# Interface edits to a minibinder against HypA

The target was HypA from Thermodesulfobacteriota, a maturation factor that helps deliver nickel to hydrogenases.

Target sequence: MHELPVTEKILETALAHAEQHGLSRIHSITLKIGELTDLEDRWLNHYFDYLSKDTIAAGAHLVVIRVPIVLKCNVCQTRCETTKEKMADEKCPHCGAEQRFSILSGREYFIEEMAAK

The site combined the target's C-terminal strand with the end of its first helix and the loop that follows. The starting binder had 70 residues.

Starting sequence: DEDDKVVFRLFDEDGELLTAVFYNAKKKKVSVRSKKKLKNGGFVVKLEDGVYATVYSDEDGNLYAEIEEV

Backbone model:
């Protein structure tokens, strides 16, 4: 279950940000979540609520923003967005190359924004 | 700079922006604005895949960023 360790890392990072700014309460955390992570909002929220009890992040609102999968064609360097379902069969829109891609984005997760006091 | 991208924002309870981190991927340059002095070694932000910055302040409140590629 991938959501638990990811949520632990998000919470740890959020608490560190607040501490390093001398803040005492986190109200919201905005997350960028890559489509290749297979992380579900429902499980992220569930584990966050559980883990954040007794911390300054208790009750903080998670806002999840999805990051699309972006491929780079290794033949012509063209970038294209794809979905998890299409990725294996993707053809370069410029040169038509198949299965010659590097993944530029879609695997990451990070905190983009916080509100805290 | 028009190519600067905001990679992190921190707001207070009144909606006032306390800290913002900007990244210019062409110049490999990080800019930081903060209304607060940063404590205990600062904080880390992700700029792009495999690239991070540590943002910190000195005793006088001057802000610095160090970029690391992994």
């Amino acid at each position: 279950m991938h959501e638990l360790p990811v949520t632990e890392k998000i919470l740890e990072t959020a608490l560190a940000h607040a501490e390093q700014h001398g803040l005492s309460r986190i109200h919201s955390i905005t997350l960028k979540i890559g489509e290749l992570t297979d992380l579900e909002d429902r499980w992220l929220n569930h584990y966050f609520d559980y883990l954040s009890k007794d911390t300054i992040a208790a009750g903080a609102h998670l806002v999840v923003i999805r990051v699309p999968i972006v491929l780079k064609c290794n033949v012509c360097q063209t970038r294209c967005e794809t979905t998890k379902e299409k990725m294996a069969d993707e053809k370069c829109p410029h040169c038509g190359a198949e299965q010659r891609f590097s993944i530029l984005s879609g695997r990451e997760y990070f905190i983009e924004e916080m509100a805290a006091k | 700079d028009e190519d600067d991208k905001v990679v992190f924002r921190l707001f207070d309870e009144d909606g006032e922006l306390l800290t913002a981190v900007f990244y210019n991927a062409k110049k490999k340059k990080v800019s930081v604005r903060s209304k607060k002095k940063l404590k205990n070694g600062g904080f880390v932000v992700k700029l792009e895949d495999g690239v991070y910055a540590t943002v910190y302040s000195d005793e006088d409140g001057n802000l610095y960023a160090e970029i690391e590629e992994v």

All structures and binding outcomes described here were computed, not measured.

In the starting model, the binder's first strand paired with the target's C-terminal strand. Binder Arg9 made backbone hydrogen bonds with target Glu112 and Met114, and binder Phe11 with target Met114 and Ala116. Binder Phe8 and Leu10 lay against target Met114 and reached toward the helix, where target His17, Gln20 and His21 also met the binder's stretch from Lys36 to Phe43. A script chose the edits, each a change to the binder, and every mutant was built on the running best.

## Mutant 1: p.Leu10Gln/p.Gly42Ser

Where p.Leu10Gln/p.Gly42Ser was made, predicted affinity fell far below that of the starting design. Binder Leu10 had sat among target His21, Leu23 and Met114, while the loop backbone at binder Gly42 had hydrogen-bonded to target Gln20. The mutant could not be placed reliably, so its new contacts were unknown. Burying a polar amide in that largely greasy patch was plausibly costly, though the serine may have contributed. The start remained the running best.

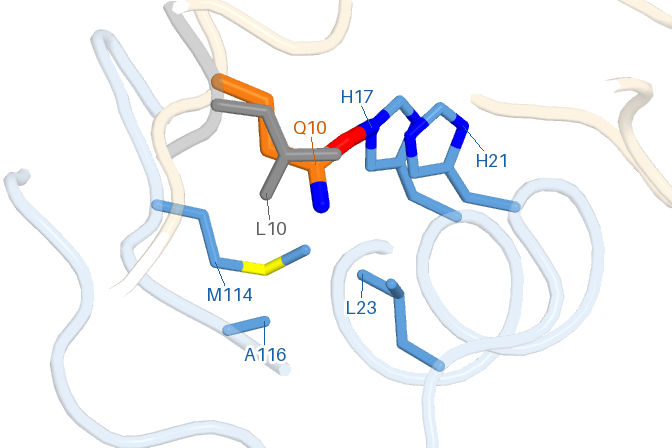
The p.Leu10Gln edit near target His21, Leu23 and Met114, with the old side chain gray, the new one orange and target residues blue. Dashes in these pictures mark polar contacts in a single prediction; some don't hold up in repeat predictions, and the text doesn't count them.

## Mutant 2: p.Leu10Trp/p.Gly42Thr

Against the running best, p.Leu10Trp/p.Gly42Thr was predicted to give a far poorer binder, and no dependable complex emerged. Tryptophan kept position 10 hydrophobic but may have been too large for the space beside target Leu23 and Met114. Threonine also permits fewer backbone conformations than glycine, which could have disturbed the loop's bond to target Gln20. Neither edit was kept.

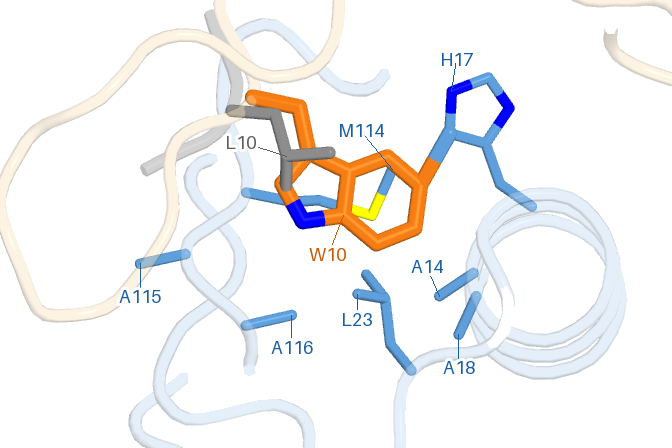
The p.Leu10Trp edit with target His17, Leu23, Met114 and Ala116.

## Mutant 3: p.Arg9Ile/p.Phe43Leu

The short version for p.Arg9Ile/p.Phe43Leu: binding was predicted to be worse, and the pair was dropped. Binder Arg9 had formed a salt bridge with target Glu113, and binder Phe43, on the fourth strand, had rested against target His17 and His21. The new arrangement was uncertain. Isoleucine can still pair through its backbone, so the missing charge or the reshaped contact with the helix seemed the likelier cause.

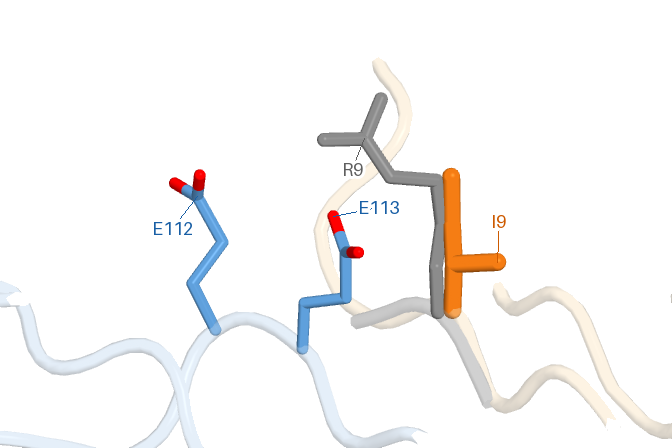
The p.Arg9Ile edit beside target Glu112 and Glu113.

## Mutant 4: p.Val7Arg/p.Asp49Asn

For the p.Val7Arg/p.Asp49Asn variant, modelled binding was stronger than that of the running best. Binder Val7, on the first strand, had only grazed target Glu112, whereas arginine brushed Phe110 and Ile111 as well. The binder's loop residue Asp49 had held a negative charge near target Glu108, and neutral asparagine made light contact with target Arg107 and Glu108. Elsewhere, binder Phe8 gained contact with target Ile111, and binder Lys46 lost its contact with target Glu108.

Both edits made the binder less negative beside an acidic stretch of the target, which probably helped, although their shares could not be separated. This mutant became the running best.

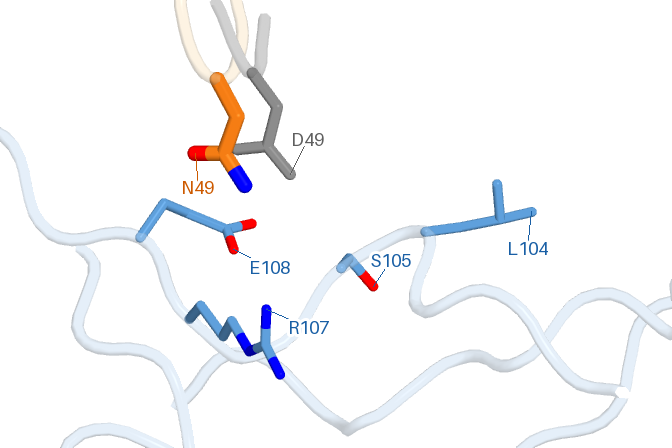
The p.Asp49Asn edit with target Leu104, Ser105, Arg107 and Glu108.

## Mutant 5: p.Thr19Tyr/p.Val44Ser

With p.Thr19Tyr/p.Val44Ser in place, computed affinity dropped steeply, and the running best stood. Binder Thr19, on the second strand, had lain against target His21 and hydrogen-bonded to it, while binder Val44 had only skimmed target His17. The mutant had no well-defined position. Tyrosine carries its hydroxyl much farther from the backbone and may have overshot the histidine, and serine may have weakened the binder's own sheet.

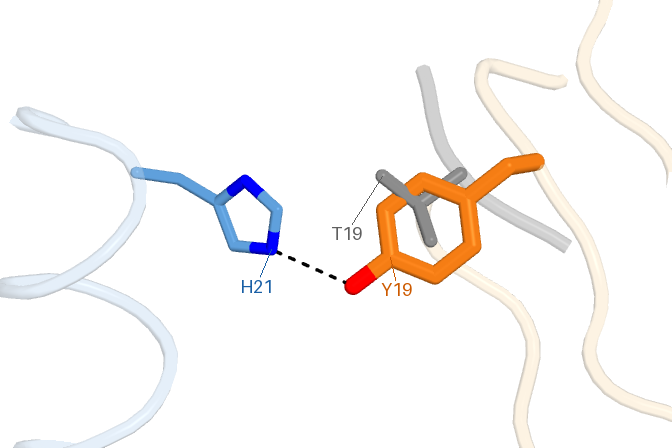
The p.Thr19Tyr edit next to target His21.

## Mutant 6: p.Glu13Asn/p.Leu18Tyr

Relative to the running best, p.Glu13Asn/p.Leu18Tyr was predicted to leave a much weaker binder and was discarded. The binder's loop residue Glu13 had lain along target Lys117 in a salt bridge, and binder Leu18 had just reached target Leu23. No trustworthy contacts could be read for the replacements. Asparagine is shorter than glutamate and uncharged, so it presumably suited the lysine less well, while tyrosine may have crowded the second strand.

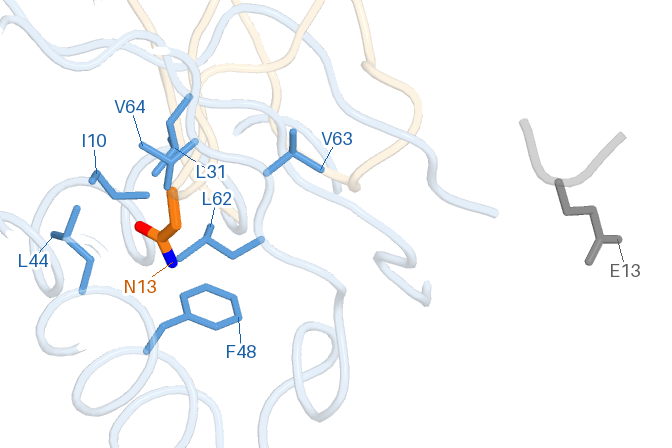
The p.Glu13Asn edit, overlaid on the earlier design's pose, with target Ile10, Leu31, Leu44 and Phe48.

## Mutant 7: p.Phe8Tyr/p.Glu13Gly

In brief, p.Phe8Tyr/p.Glu13Gly was expected to bind far worse, and neither edit went forward. Binder Phe8 had nestled among target His17, Ile111 and Met114, where an added hydroxyl might have found neither room nor a partner. Glycine at position 13 removed the side chain that had paired with target Lys117. With the mutant's placement unresolved, either explanation remained possible.

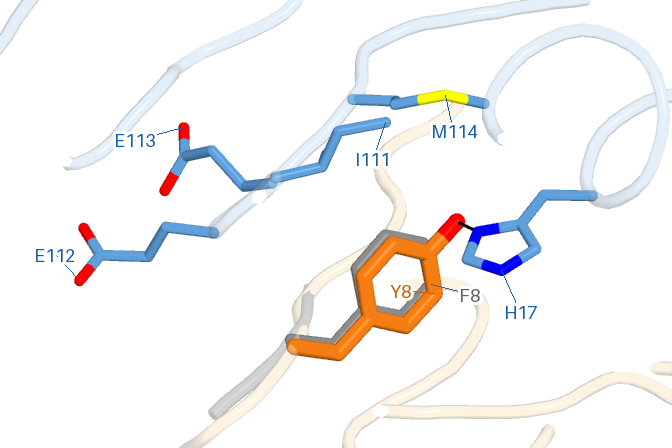
The p.Phe8Tyr edit among target His17, Ile111 and Met114.

## Mutant 8: p.Leu10Gly/p.Val44Ala

The p.Leu10Gly/p.Val44Ala variant had far weaker predicted binding than the running best and was set aside. Glycine left nothing to fill the space that binder Leu10 had occupied between target His21, Leu23 and Met114, and no convincing complex formed. That cavity was the obvious suspect, since binder Val44 had hardly met target His17, but trimming a valine could also have loosened the fourth strand.

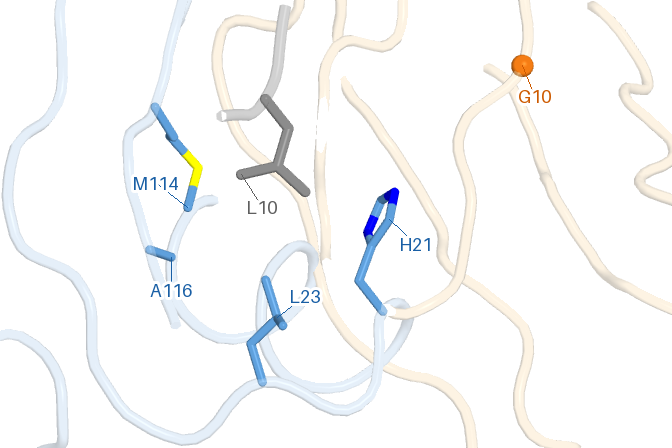
The p.Leu10Gly edit, overlaid on the earlier pose, with target His21, Leu23, Met114 and Ala116.

## Mutant 9: p.Arg9Phe/p.Gly42Thr

Where p.Arg9Phe/p.Gly42Thr was introduced, modelled affinity fell sharply, leaving the running best unchanged. Phenylalanine could not replace the salt bridge from binder Arg9 to target Glu113, and threonine again put a branched side chain in the loop that had bonded to target Gln20. The model was too uncertain to show which mattered more.

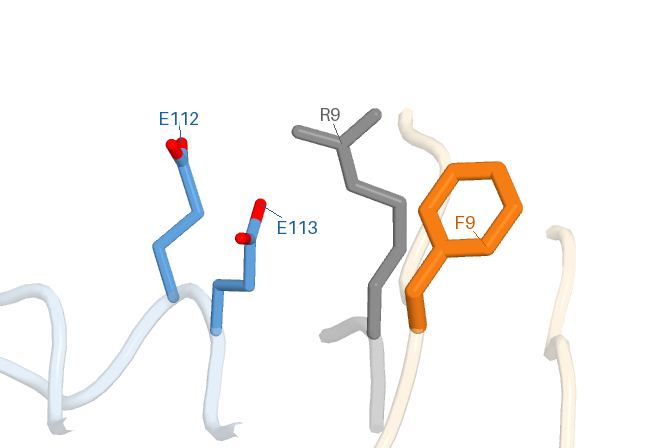
The p.Arg9Phe edit, overlaid on the earlier pose, beside target Glu112 and Glu113.

## Mutant 10: p.Phe11Gln/p.Gly42Leu

Against the running best, p.Phe11Gln/p.Gly42Leu was predicted to make a much poorer binder and was not retained. Besides pairing through its backbone, binder Phe11 had laid its ring against target Glu113. Glutamine may have supported that strand pairing less well, though no reliable geometry was available to check. Leucine, like serine and threonine before it, may have restricted the Gly42 loop near target Gln20.

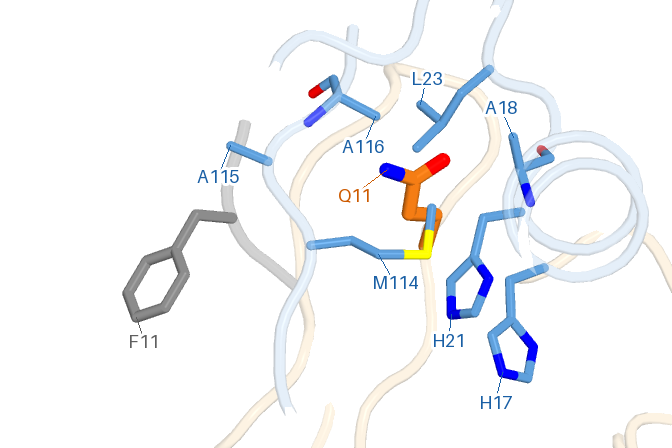
The p.Phe11Gln edit, overlaid on the earlier pose, with target His21, Met114, Ala115 and Ala116.

## Mutant 11: p.Phe8Leu/p.Leu18Glu

The upshot for p.Phe8Leu/p.Leu18Glu was far worse predicted binding, so both edits were dropped. The binder found no clear seat on the target. Leucine probably filled less of the space between target His17, Ile111 and Met114 than binder Phe8 had, and glutamate brought a charge to a position bordering the target's hydrophobic Leu23.

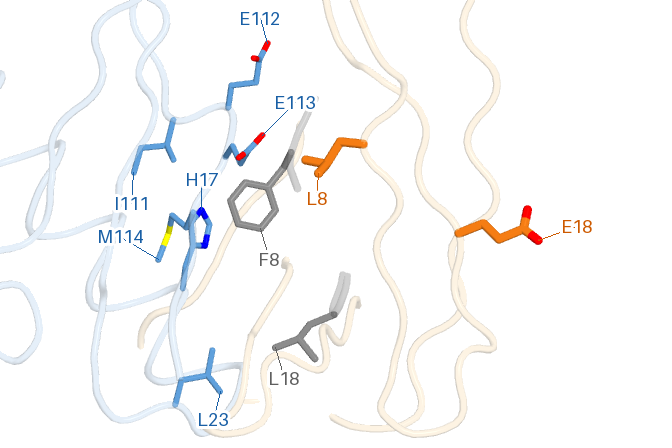
The p.Phe8Leu/p.Leu18Glu edits, overlaid on the earlier pose, with target His17, Leu23, Ile111 and Met114.

## Mutant 12: p.Glu13Leu/p.Lys39Arg

For p.Glu13Leu/p.Lys39Arg, computed binding was much weaker than that of the running best, which stayed in place. Binder Lys39 had made a backbone hydrogen bond with target Gln20 and leaned on Gln20 and Gly22. Arginine preserved its charge, whereas leucine at position 13 gave up the charge facing target Lys117. The latter looked more disruptive, but the mutant's contacts were too doubtful to confirm it.

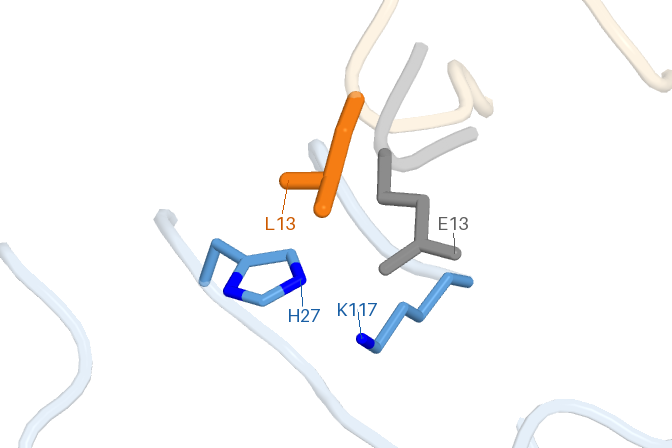
The p.Glu13Leu edit near target His27 and Lys117.

## Mutant 13: p.Arg9Phe/p.Thr19Val

Once p.Arg9Phe/p.Thr19Val was made, predicted affinity sank far below that of the running best, and the pair was rejected. Valine has nearly the shape of threonine but lacks the hydroxyl available to target His21, and phenylalanine again removed the positive charge opposite target Glu113. No credible binding mode remained, and either loss of polarity could have been responsible.

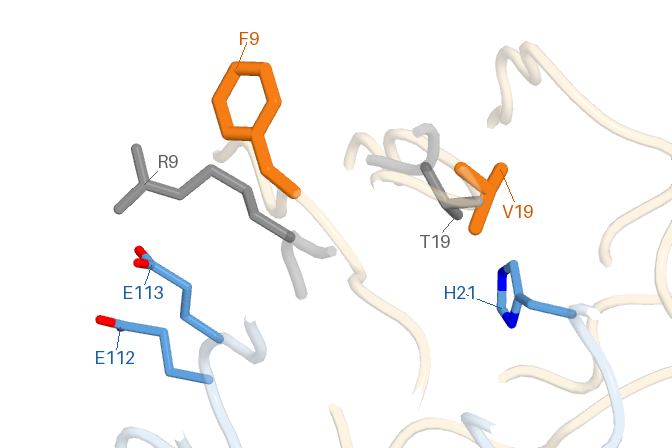
The p.Arg9Phe/p.Thr19Val edits, overlaid on the earlier pose, with target His21, Glu112 and Glu113.

## Mutant 14: p.Leu10Thr/p.Leu38Ile

Compared with the running best, p.Leu10Thr/p.Leu38Ile was predicted to yield a far poorer binder and went no further. Its position on the target was unsettled. Threonine was probably too short and polar to replace binder Leu10 against target His21, Leu23 and Met114. The loop residue Leu38 had also touched target His21, and moving its branch point toward the backbone may have spoiled that fit.

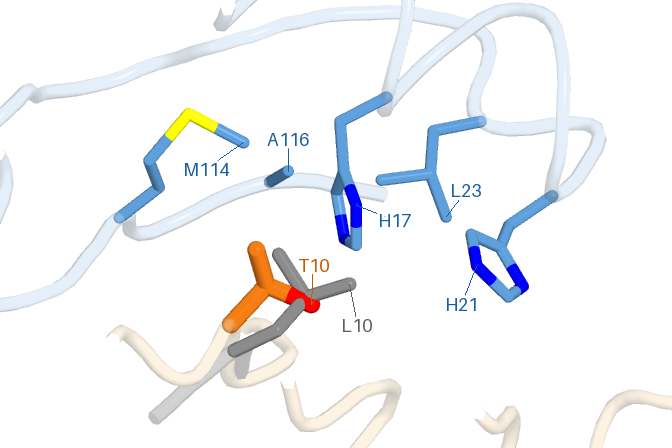
The p.Leu10Thr edit among target His17, His21, Leu23 and Met114.

## Mutant 15: p.Asp12Glu/p.Glu13Leu

In short, p.Asp12Glu/p.Glu13Leu was expected to bind much worse, and the running best was kept. Binder Asp12, at the end of the first strand, had made only glancing contact with target Ala116, and glutamate lengthened it without changing its charge. The complex was again poorly defined. A second large loss involving p.Glu13Leu pointed toward the interaction with target Lys117, without isolating it.

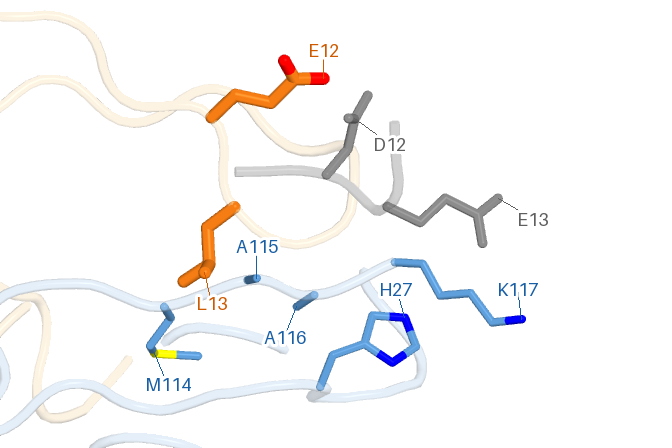
The p.Asp12Glu/p.Glu13Leu edits, overlaid on the earlier pose, with target His27, Ala116 and Lys117.

## Mutant 16: p.Leu18Ile/p.Leu38Phe

The p.Leu18Ile/p.Leu38Phe variant showed stronger predicted binding than the running best. Binder Leu18 had grazed only target Leu23, while isoleucine lightly met His21 and Ala116 too. Binder Phe38 lay against target His21, as leucine had. An aromatic ring may have suited the histidine better, and isoleucine generally favors strands, but the contacts changed too little to explain the gain firmly. Both edits joined the running best.

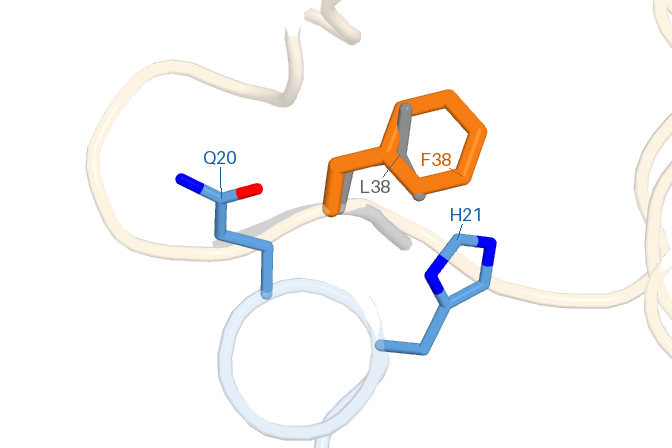
The p.Leu38Phe edit beside target Gln20 and His21.

## Mutant 17: p.Lys36His/p.Phe43Met

Where p.Lys36His/p.Phe43Met was made, predicted affinity climbed above that of the running best. Binder Lys36 had rested on target His21 and Leu23. Histidine instead lay against target Gln20 and His21 and hydrogen-bonded to the Gln20 backbone. Binder Phe43 had by then touched target His17, Gln20 and His21, whereas methionine kept only His17. Binder Lys39 also lost its backbone bond to target Gln20 and its contacts with Gln20 and Gly22.

The new hydrogen bond, perhaps with a better fit from flexible methionine, may have outweighed those losses. Both edits were carried forward.

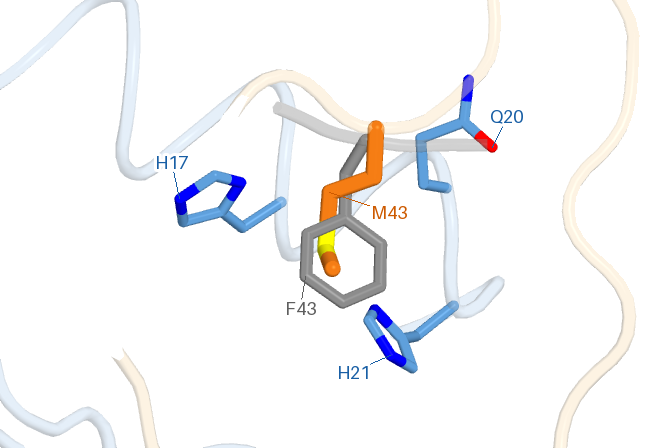
The p.Phe43Met edit with target His17, Gln20 and His21.

## The final design

Mutant 17 was the overall best, carrying p.Val7Arg/p.Leu18Ile/p.Lys36His/p.Leu38Phe/p.Phe43Met/p.Asp49Asn. It was predicted to bind far better than the start, and its interface was modelled with confidence.

Final sequence: DEDDKVRFRLFDEDGELITAVFYNAKKKKVSVRSKHKFKNGGMVVKLENGVYATVYSDEDGNLYAEIEEV

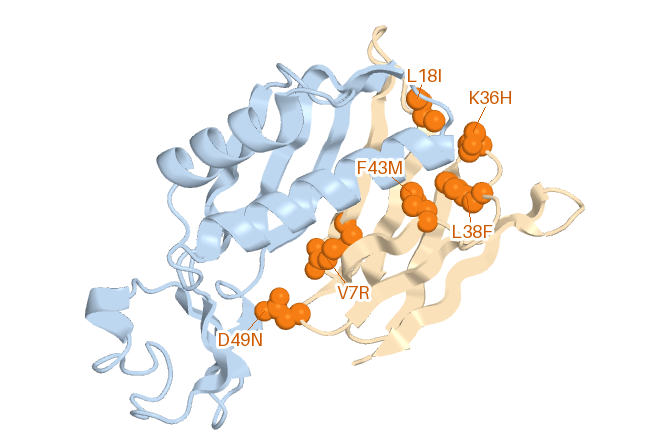
The final complex, with the target pale blue, the binder pale orange and side chains that differ from the start as orange spheres.

## What this target wants from a binder

The predictions favored keeping the binder's first strand paired with target Glu112 to Ala116. On one face, binder Phe8 and Leu10 supplied an unsubstituted ring and a medium aliphatic side chain around target Met114. On the other, positive Arg9 and aromatic Phe11 met target Glu113. Binder Glu13 was best left alone, although in the final model it touched target Lys117 without a salt bridge.

At the target's helix, the favored binder offered a small hydroxyl residue, Thr19, and the rings of His36 and Phe38 to target His21. Binder His36 and Gly42 hydrogen-bonded to target Gln20, and Met43 covered target His17. Near the acidic stretch, the predictions preferred a less negative binder: Arg7 and Lys46 lay against target Phe110, while Lys46 and neutral Asn49 bonded to the backbones of target Tyr109 and Arg107, respectively.

The predictions disfavored mutants that resized or added polarity to binder positions 8, 10 or 11, removed the charge at 9 or 13, replaced Thr19, or gave Gly42 a side chain. Because every edit came with a partner, these warnings were firmest at positions 9, 10, 13 and 42, where losses recurred across several pairings.